# Shaping an antibody against a bacterial N-acetyltransferase

The target is an N-acetyltransferase from Rathayibacter rathayi, or possibly one domain of it.

Target sequence: MWVLADASHEEALNHFVCADPPKWLWDKHRGRHHPSKWELETQSAIRGLRLPVPEDEGVILAMFGSEIAGVIWLSFDVDETQLLVRAIATHIDYRGTGLGGRLLDEGLRLLEANRLYHQLDCAFWANIHSSNDASKHLFASRGFVDIDESPVGTSPAGLHTWAKAPGLV

The binder is an antibody Fv, with heavy and light chains each numbered sequentially and binding loops called CDRs.

Starting design: VH: QVQLVQSGAEVKKPGASVKVSCKASGYKIIFHQLHWVRQAPGQRPEWMGWINPATSKSKYSQKFQDRVNLTRDTSASTVFMELINLRFEDTAIYYCIRQDRRGPWGQGTLVTVSS VL: EIVLTQSPLSLPVTLGQPASISCRSSQDLRRRTGYSSLNWFQQRPGQSPRRLIYKASNRDSGVPDRFSGSGSGTDFTLRISRVEAEDIGVYYCMQTFQKPRTFGQGTRLEIK

Computed backbone of the complex, before any changes:
Amino acid sequence: MWVLADASHEEALNHFVCADPPKWLWDKHRGRHHPSKWELETQSAIRGLRLPVPEDEGVILAMFGSEIAGVIWLSFDVDETQLLVRAIATHIDYRGTGLGGRLLDEGLRLLEANRLYHQLDCAFWANIHSSNDASKHLFASRGFVDIDESPVGTSPAGLHTWAKAPGLV
Amino acid sequence: QVQLVQSGAEVKKPGASVKVSCKASGYKIIFHQLHWVRQAPGQRPEWMGWINPATSKSKYSQKFQDRVNLTRDTSASTVFMELINLRFEDTAIYYCIRQDRRGPWGQGTLVTVSS
Amino acid sequence: EIVLTQSPLSLPVTLGQPASISCRSSQDLRRRTGYSSLNWFQQRPGQSPRRLIYKASNRDSGVPDRFSGSGSGTDFTLRISRVEAEDIGVYYCMQTFQKPRTFGQGTRLEIK
Repeated sequence: MWVLADASHEEALNHFVCADPPKWLWDKHRGRHHPSKWELETQSAIRGLRLPVPEDEGVILAMFGSEIAGVIWLSFDVDETQLLVRAIATHIDYRGTGLGGRLLDEGLRLLEANRLYHQLDCAFWANIHSSNDASKHLFASRGFVDIDESPVGTSPAGLHTWAKAPGLV
Repeated sequence: QVQLVQSGAEVKKPGASVKVSCKASGYKIIFHQLHWVRQAPGQRPEWMGWINPATSKSKYSQKFQDRVNLTRDTSASTVFMELINLRFEDTAIYYCIRQDRRGPWGQGTLVTVSS
Repeated sequence: EIVLTQSPLSLPVTLGQPASISCRSSQDLRRRTGYSSLNWFQQRPGQSPRRLIYKASNRDSGVPDRFSGSGSGTDFTLRISRVEAEDIGVYYCMQTFQKPRTFGQGTRLEIK
């Protein structure tokens, strides 16, 4: 069931788990490390949500009973003409179920609705870690293309800009 | 690296037209609107319009609506601005700009209208 | 259309000293979300403009932290905490609240 997040969901989101393993690893010589640190960064962003979000943002939840199975966080920046997927995550227990694709489809429907309402003519955007193969495949399957313009090896935090052009299916 | 490279300076007579090109490199133009702004000597910049290269949809400011036409050639990664019925007050530097205003801006094209 | 009025129009400064530029809008620039649709641009001599600040107070990528923006609604300020030689040029405010998008008349920053 798709639900727009409100203040009643904040506590559950503060404990959301999408990273595997769900926390930083530690050893004496390396200190903190993680095999998929982008998962922890996304988890931290979702846990830091304050609800309700501003009117130019939206958070869609995939609810299974009272559980939050998935989260997609969107922004609708009329001033900068940018429609952005800020974060997308499937709860660790719902990985491999196709939920990520359905969650992105719902997010794109809301981005499209806002594009029409605000009479914008701009692409949809996302920032995806260059090593996040799962997200790269997911977004590519929905018509996003890696358009990152940073010089080689200079992308902030390993993030690449991806975009879905307006008027393409 | 992303660049917008514009065509060279032009000298035109009143009543003529000018067509300024803006060639993009380092990115695919279908993902961003391209805006046109002009700046007369010693004056503030003035927005003229935009085009979406993916759809060819465009919008113009009221001041220029009857005299400006924006077009594109996506295979050449190029957008064009045509201004017709030139007047002395159209003397300015004309810039193309990628939509997010973070740039890049083109280097500018000086159009001089002189009799 | 929305008129933006800058002051001063000419601002001589000494290197290493602060500088402050004001922009006043003929209309309230606040969006329903609370932010103000006001941008600041720098135009160095012989160059195209470069954006410094968006939404009144957010620095654009790669902009030094000596640049800051403040204000809301109709009154806005760009501050440079310590002016450097490369800061010479003209500074414009620009509104993105409504079309046509309009610029202020500019403030020329010069070293004494």

The target site spans acidic stretches around E55 and D79, a loop carrying D121, and a largely nonpolar patch including W125, V145, I147 and A165. The light chain starts out facing the acidic stretches, while the heavy chain covers D121 and the patch. Every structure here, and every gain, loss or tie, is a computed estimate rather than a measurement.

## 1. Heavy 33 and 102

With heavy Q to L at position 33 and R to G at position 102, is predicted binding better, worse or the same?

Result: Better, and this becomes the working design. In CDR-H1, Q33 hydrogen-bonds to the backbone of target D121, whereas L33 rests against that residue. CDR-H3's R102 only grazes target Q82, and glycine makes no lasting contact. Heavy K57 gains a salt bridge to D121. Nonpolar packing may suit position 33, though either change could be responsible.

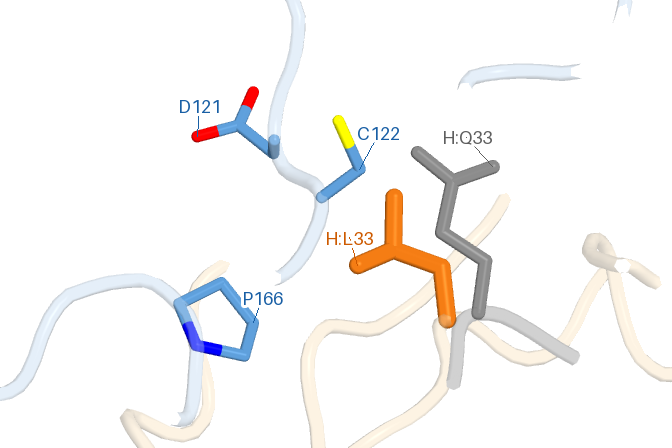
Heavy Q to L at position 33 near target D121, C122 and P166, with the old side chain gray, the new one orange and target residues blue. Throughout, dashed lines are the polar contacts of just the one model drawn; the text follows the consensus of the predictions, so the two can differ.

## 2. Heavy 54 and light 33

Would a variant with heavy A to S at position 54 and light T to K at position 33 outcompete the working design?

Result: No, it is predicted to lose badly. In CDR-H2, position 54 trades packing against target L168 for a hydrogen bond to the P166 backbone. In CDR-L1, K33 keeps threonine's contact with target D56 and adds a salt bridge. Heavy K57 loses its bridge to D121, so the new polar contacts may come at a price elsewhere.

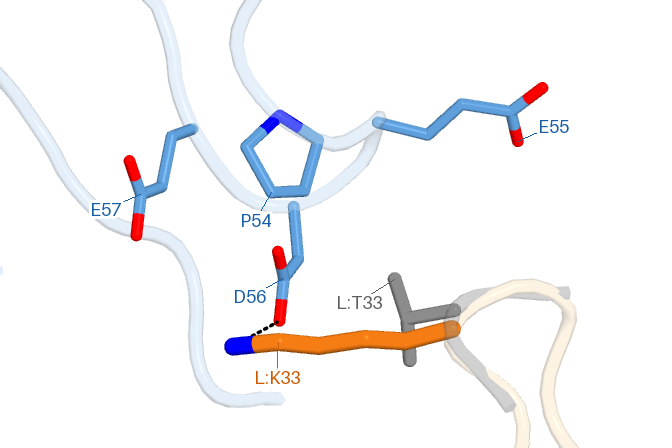
Light T to K at position 33, beside target E55, D56 and E57.

## 3. Heavy 31 and light 61

Do heavy F to R at position 31 and light S to R at position 61 improve predicted binding?

Result: No, a large regression. The variant cannot be placed reliably on the target. F31, in CDR-H1, lies against target V145, I147, A163, K164 and A165, while S61 in CDR-L2 has no stable contact. Putting a charge on that mostly nonpolar surface is the likelier cause.

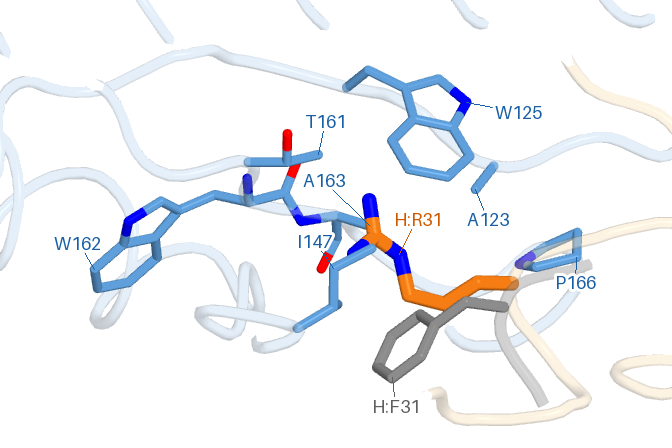
Heavy F to R at position 31, overlaid on the working design's pose near target W125, I147 and A163.

## 4. Heavy 33 and light 101

Do heavy L to W at position 33 and light R to I at position 101 weaken the modelled interaction?

Result: Yes, severely, leaving no dependable binding pose. Tryptophan may be too bulky where L33 meets target D121. Light R101, in CDR-L3, only brushes target D79 and T81, but losing its positive charge near an acidic surface could also matter.

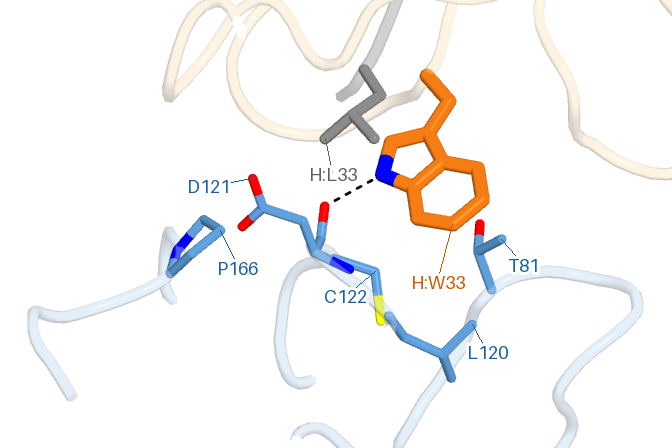
Heavy L to W at position 33, near target L120, D121 and C122.

## 5. Light 32 and 34

Is predicted binding lower or higher after light R to T at position 32 and G to R at position 34?

Result: Higher, and both changes carry forward. Within CDR-L1, T32 gives up arginine's salt bridge to target E55 but nestles against E55 and D56. Where glycine had no lasting contact, R34 lies against target P54 and pairs with D56. Light T33 also gains hydrogen bonds to E55. The positive charge seems better placed at 34.

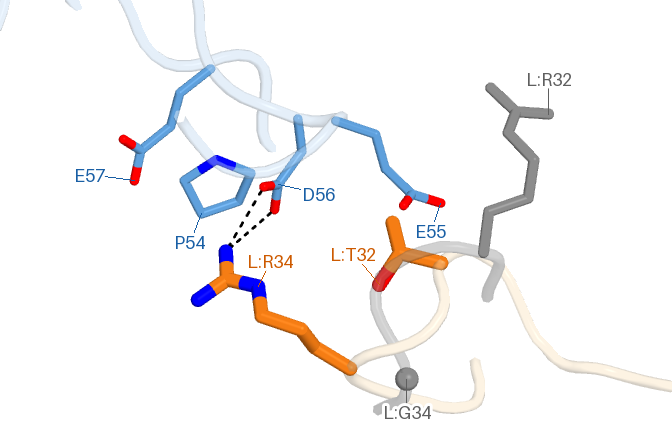
Light R to T at position 32 and G to R at position 34, beside target P54 through E57.

## 6. Heavy 59 and light 34

What affinity shift is expected from heavy K to S at position 59 and light R to I at position 34?

Result: A decrease. Position 59, in CDR-H2, has no consistent target contact either way. Isoleucine at light 34 merely skims target P54, E55 and D56 and cannot form arginine's salt bridge, which plausibly explains the loss.

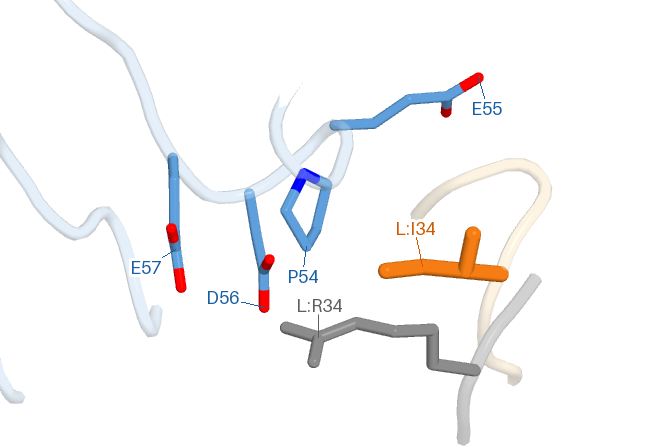
Light R to I at position 34, beside target P54, E55 and D56.

## 7. Light 33 and 37

With light T to S at position 33 and S to T at position 37, is modelled binding better, worse or the same?

Result: Much worse. Both positions lie in CDR-L1. S33 keeps its backbone hydrogen bond to target E55 but loses threonine's side-chain bond and packing. T37 touches target D79 without serine's hydrogen bond, and light T96 loses its bond to D79 too. An added methyl group may be enough to upset the geometry there.

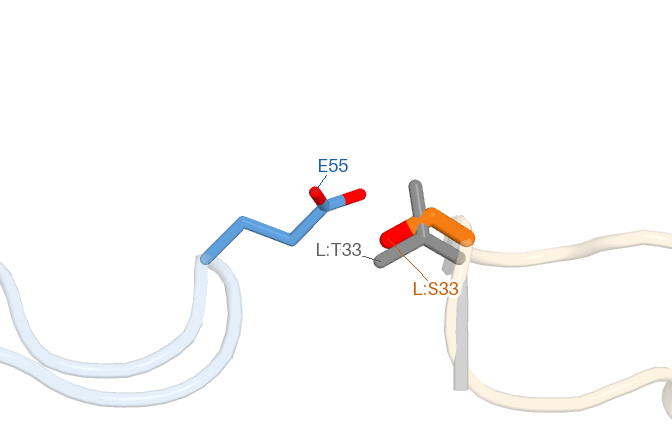
Light T to S at position 33, next to target E55.

## 8. Heavy 52 and light 33

Would heavy N to S at position 52 with light T to K at position 33 outcompete the working design?

Result: Yes, plausibly it would in this prediction, and it becomes the working design. In CDR-H2, N52 hardly reaches the target, whereas the smaller S52 sits against D121 and hydrogen-bonds to its backbone. Heavy T55 also bonds to D121, and heavy A54 meets P166. Light K33 loses threonine's hold on target E55, so the gain probably comes from the heavy chain. The same lysine appears in variant 2, with a different partner change and different neighbours.

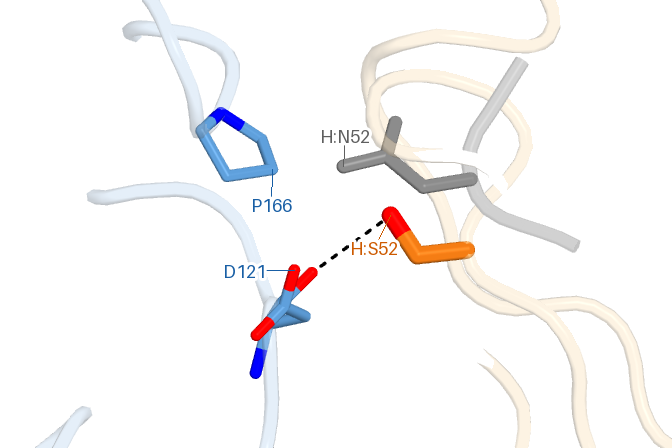
Heavy N to S at position 52, beside target D121 and P166.

## 9. Heavy 101 and light 37

Are heavy R to Y at position 101 and light S to Q at position 37 a predicted improvement?

Result: No, a steep regression, with no trustworthy pose. In the working design, CDR-H3's R101 leans on target W125 and light S37 bonds to D79. Glutamine may crowd D79, as threonine seems to, but the tyrosine could also be responsible.

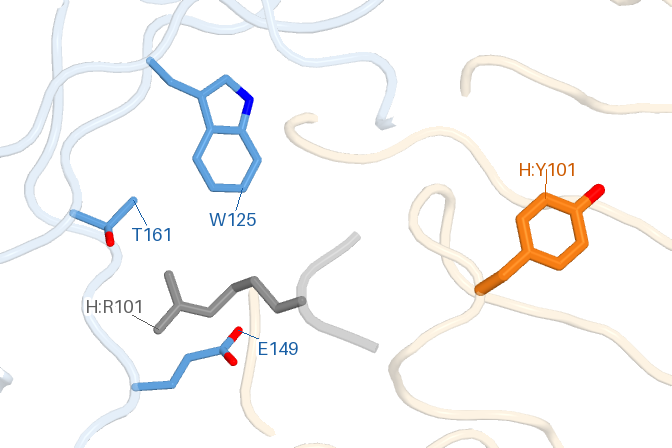
Heavy R to Y at position 101, overlaid on the working design's pose near target W125, E149 and T161.

## 10. Heavy 31 and light 34

Do heavy F to W at position 31 and light R to T at position 34 weaken the predicted interaction?

Result: Yes, greatly. W31 covers the same target residues as phenylalanine. Light T34, however, loses arginine's contact with target P54 and its salt bridges to D56 and E57. That is the visible loss, though the larger ring may carry its own cost.

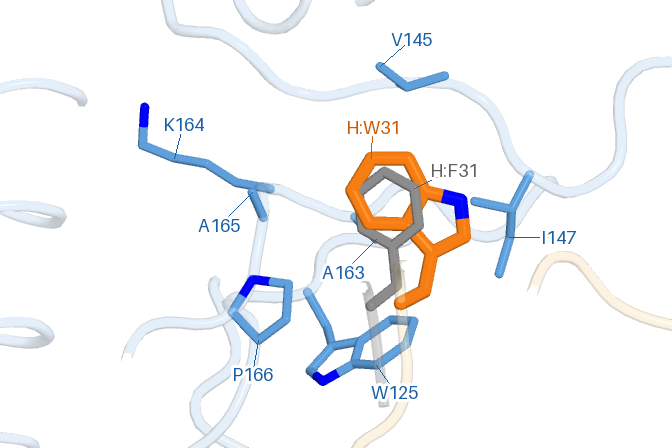
Heavy F to W at position 31, against target V145, I147, A163 and A165.

## 11. Heavy 32 and 103

Is computed binding lower or higher after heavy H to Y at position 32 and G to N at position 103?

Result: Higher, and both changes are kept. In CDR-H1, tyrosine lies against target W125 as histidine does, perhaps offering a better aromatic surface. Position 103 makes no stable contact, but replacing glycine could reshape CDR-H3, where Q99 gains a hydrogen bond to the target D79 backbone.

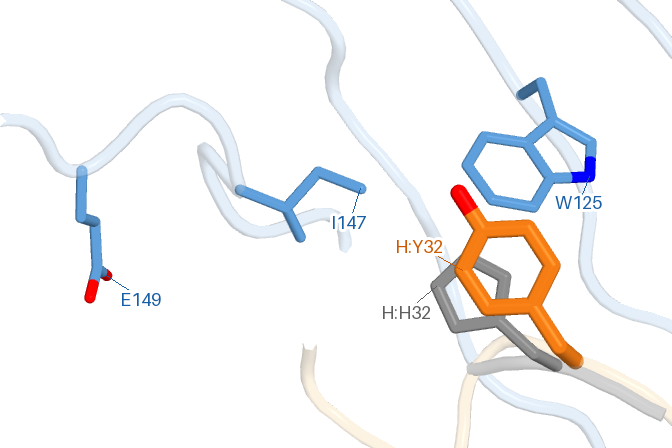
Heavy H to Y at position 32, near target W125, I147 and E149.

## 12. Heavy 55 and light 35

What affinity shift is expected from heavy T to I at position 55 and light Y to N at position 35?

Result: None to speak of, so the working design stays. In CDR-H2, I55 still touches target D121 and P166 but lacks threonine's hydrogen bond. In CDR-L1, N35 gives up tyrosine's bond and packing with target D79, and light R34 loses its D56 bridge. Modest packing gains elsewhere do not clearly explain the tie.

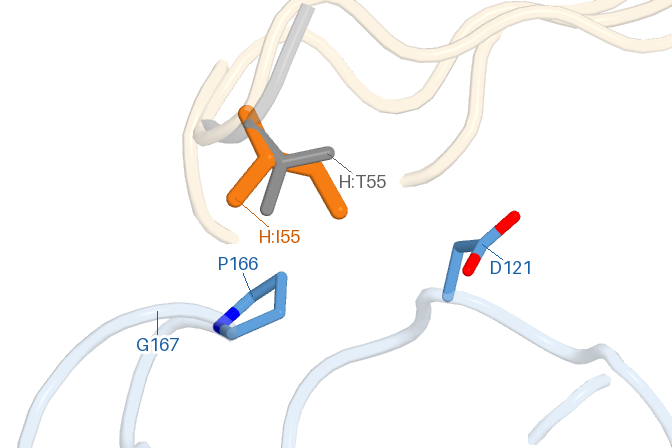
Heavy T to I at position 55, near target D121, P166 and G167.

## 13. Heavy 34 and 99

With heavy L to M at position 34 and Q to A at position 99, is predicted binding better, worse or the same?

Result: About the same, and neither change is kept. Position 34, in CDR-H1, has no lasting target contact with either residue. A99 loses glutamine's bond to target D79 and packing on T81, but its backbone bonds to T81, which may compensate.

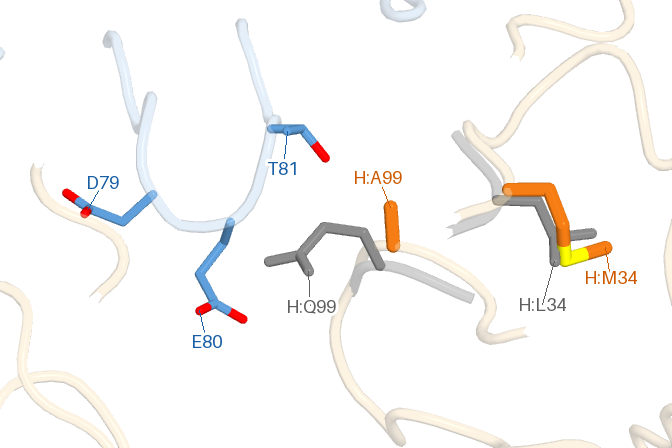
Heavy Q to A at position 99 and L to M at position 34, with target D79, E80 and T81.

## 14. Heavy 32 and light 31

Would heavy Y to M at position 32 with light R to Y at position 31 outcompete the working design?

Result: No, it is expected to lose by a wide margin. M32 still touches target W125, though without an aromatic ring. In CDR-L1, Y31 forfeits arginine's salt bridge to target D79, and heavy Q99 and light Y35 lose their bonds to D79 as well. The arginine may help organize that cluster.

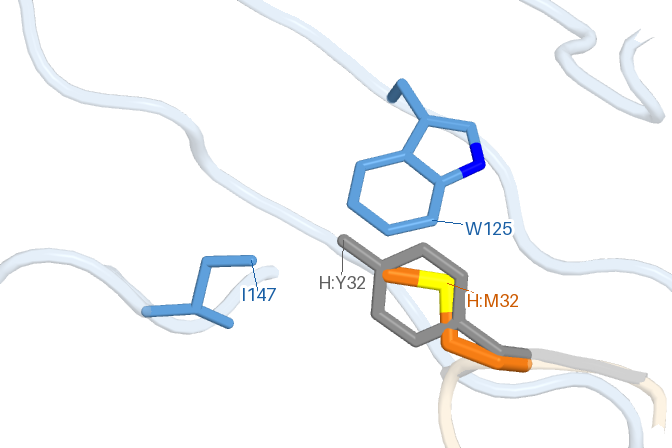
Heavy Y to M at position 32, near target W125 and I147.

## 15. Heavy 99 and 101

Do heavy Q to A at position 99 and R to K at position 101 improve modelled binding?

Result: No; it is neither better nor worse, and the working design stands. A99 again loses glutamine's bond to target D79. Position 101 is now peripheral: arginine grazes target D77 and E80, and lysine grazes Q82 and T161 while keeping the charge. Neither original side chain appears essential.

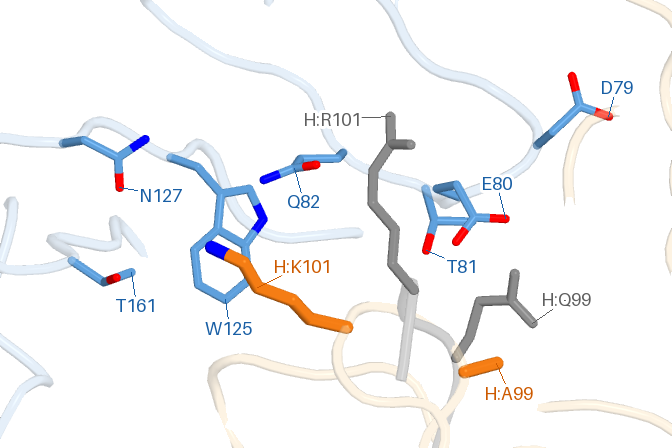
Heavy Q to A at position 99 and R to K at position 101, near target D79 through Q82 and T161.

## 16. Light 34 and 37

Do light R to K at position 34 and S to R at position 37 weaken the predicted interaction?

Result: Yes, sharply. R37 replaces serine's hydrogen bond with salt bridges to target D56, D77 and D79. Yet K34 loses arginine's bridges to D56 and E57, and light Y35 loses its bond to D79. The bulky R37 may displace its neighbours, so complementary charge alone seems insufficient.

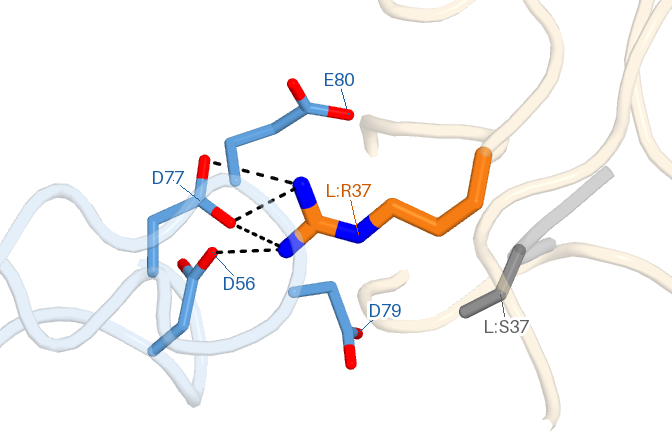
Light S to R at position 37, among target D56, D77, D79 and E80.

## 17. Heavy 31 and light 32

Is predicted binding lower or higher after heavy F to W at position 31 and light T to R at position 32?

Result: Far lower. W31 keeps most of phenylalanine's contacts but loses target A123. Light R32 touches target E55 without regaining its original salt bridge, and drops threonine's contact with D56. Both tryptophan variants at heavy 31 fare poorly, which suggests a worse fit, although each has a second change.

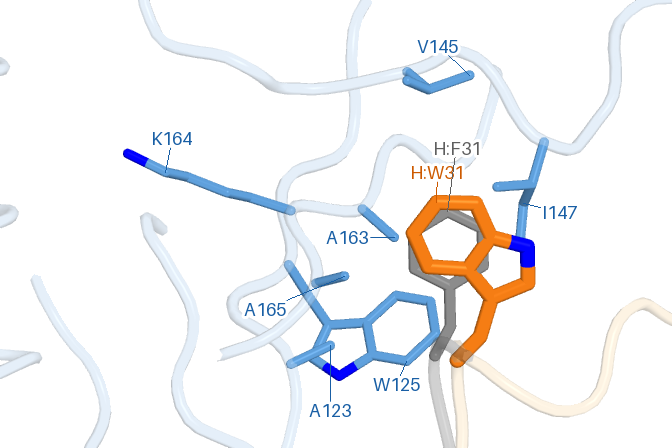
Heavy F to W at position 31, near target A123, W125, I147 and A163.

## What this target wants

The best design is variant 11, predicted to bind far better than the start and with a confidently modelled interface.

Final design: VH: QVQLVQSGAEVKKPGASVKVSCKASGYKIIFYLLHWVRQAPGQRPEWMGWISPATSKSKYSQKFQDRVNLTRDTSASTVFMELINLRFEDTAIYYCIRQDRGNPWGQGTLVTVSS VL: EIVLTQSPLSLPVTLGQPASISCRSSQDLRRTKRYSSLNWFQQRPGQSPRRLIYKASNRDSGVPDRFSGSGSGTDFTLRISRVEAEDIGVYYCMQTFQKPRTFGQGTRLEIK

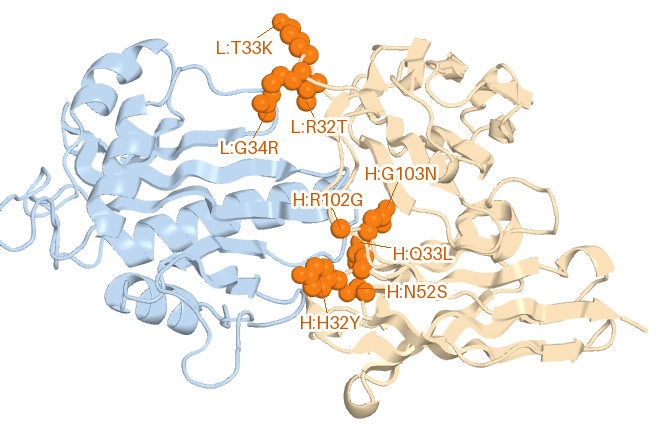
The final complex, with the target pale blue, the binder pale orange and side chains that differ from the start as orange spheres.

Because the changes come in pairs, preferences at single positions are inferences. On the heavy chain, the predictions favor phenylalanine at 31 on the nonpolar patch and tyrosine at 32 against target W125. Around target D121, they favor leucine at heavy 33 and a small hydrogen-bonding serine at heavy 52. Heavy 55 and 99 and light 35 appear more forgiving.

On the light chain, they favor arginine at 31 for target D79, arginine at 34 for D56 and E57, a compact threonine at 32, and serine at 37 bonded to D79. Light R51 and K55, never varied, pair with target E80 and D77.

The predictions argue against charge or extra bulk at heavy 31, tryptophan at heavy 33, replacing the arginines at light 31 and 34, and anything larger than serine at light 37. Positive charge appears to suit this acidic site only where it fits without disturbing its neighbours.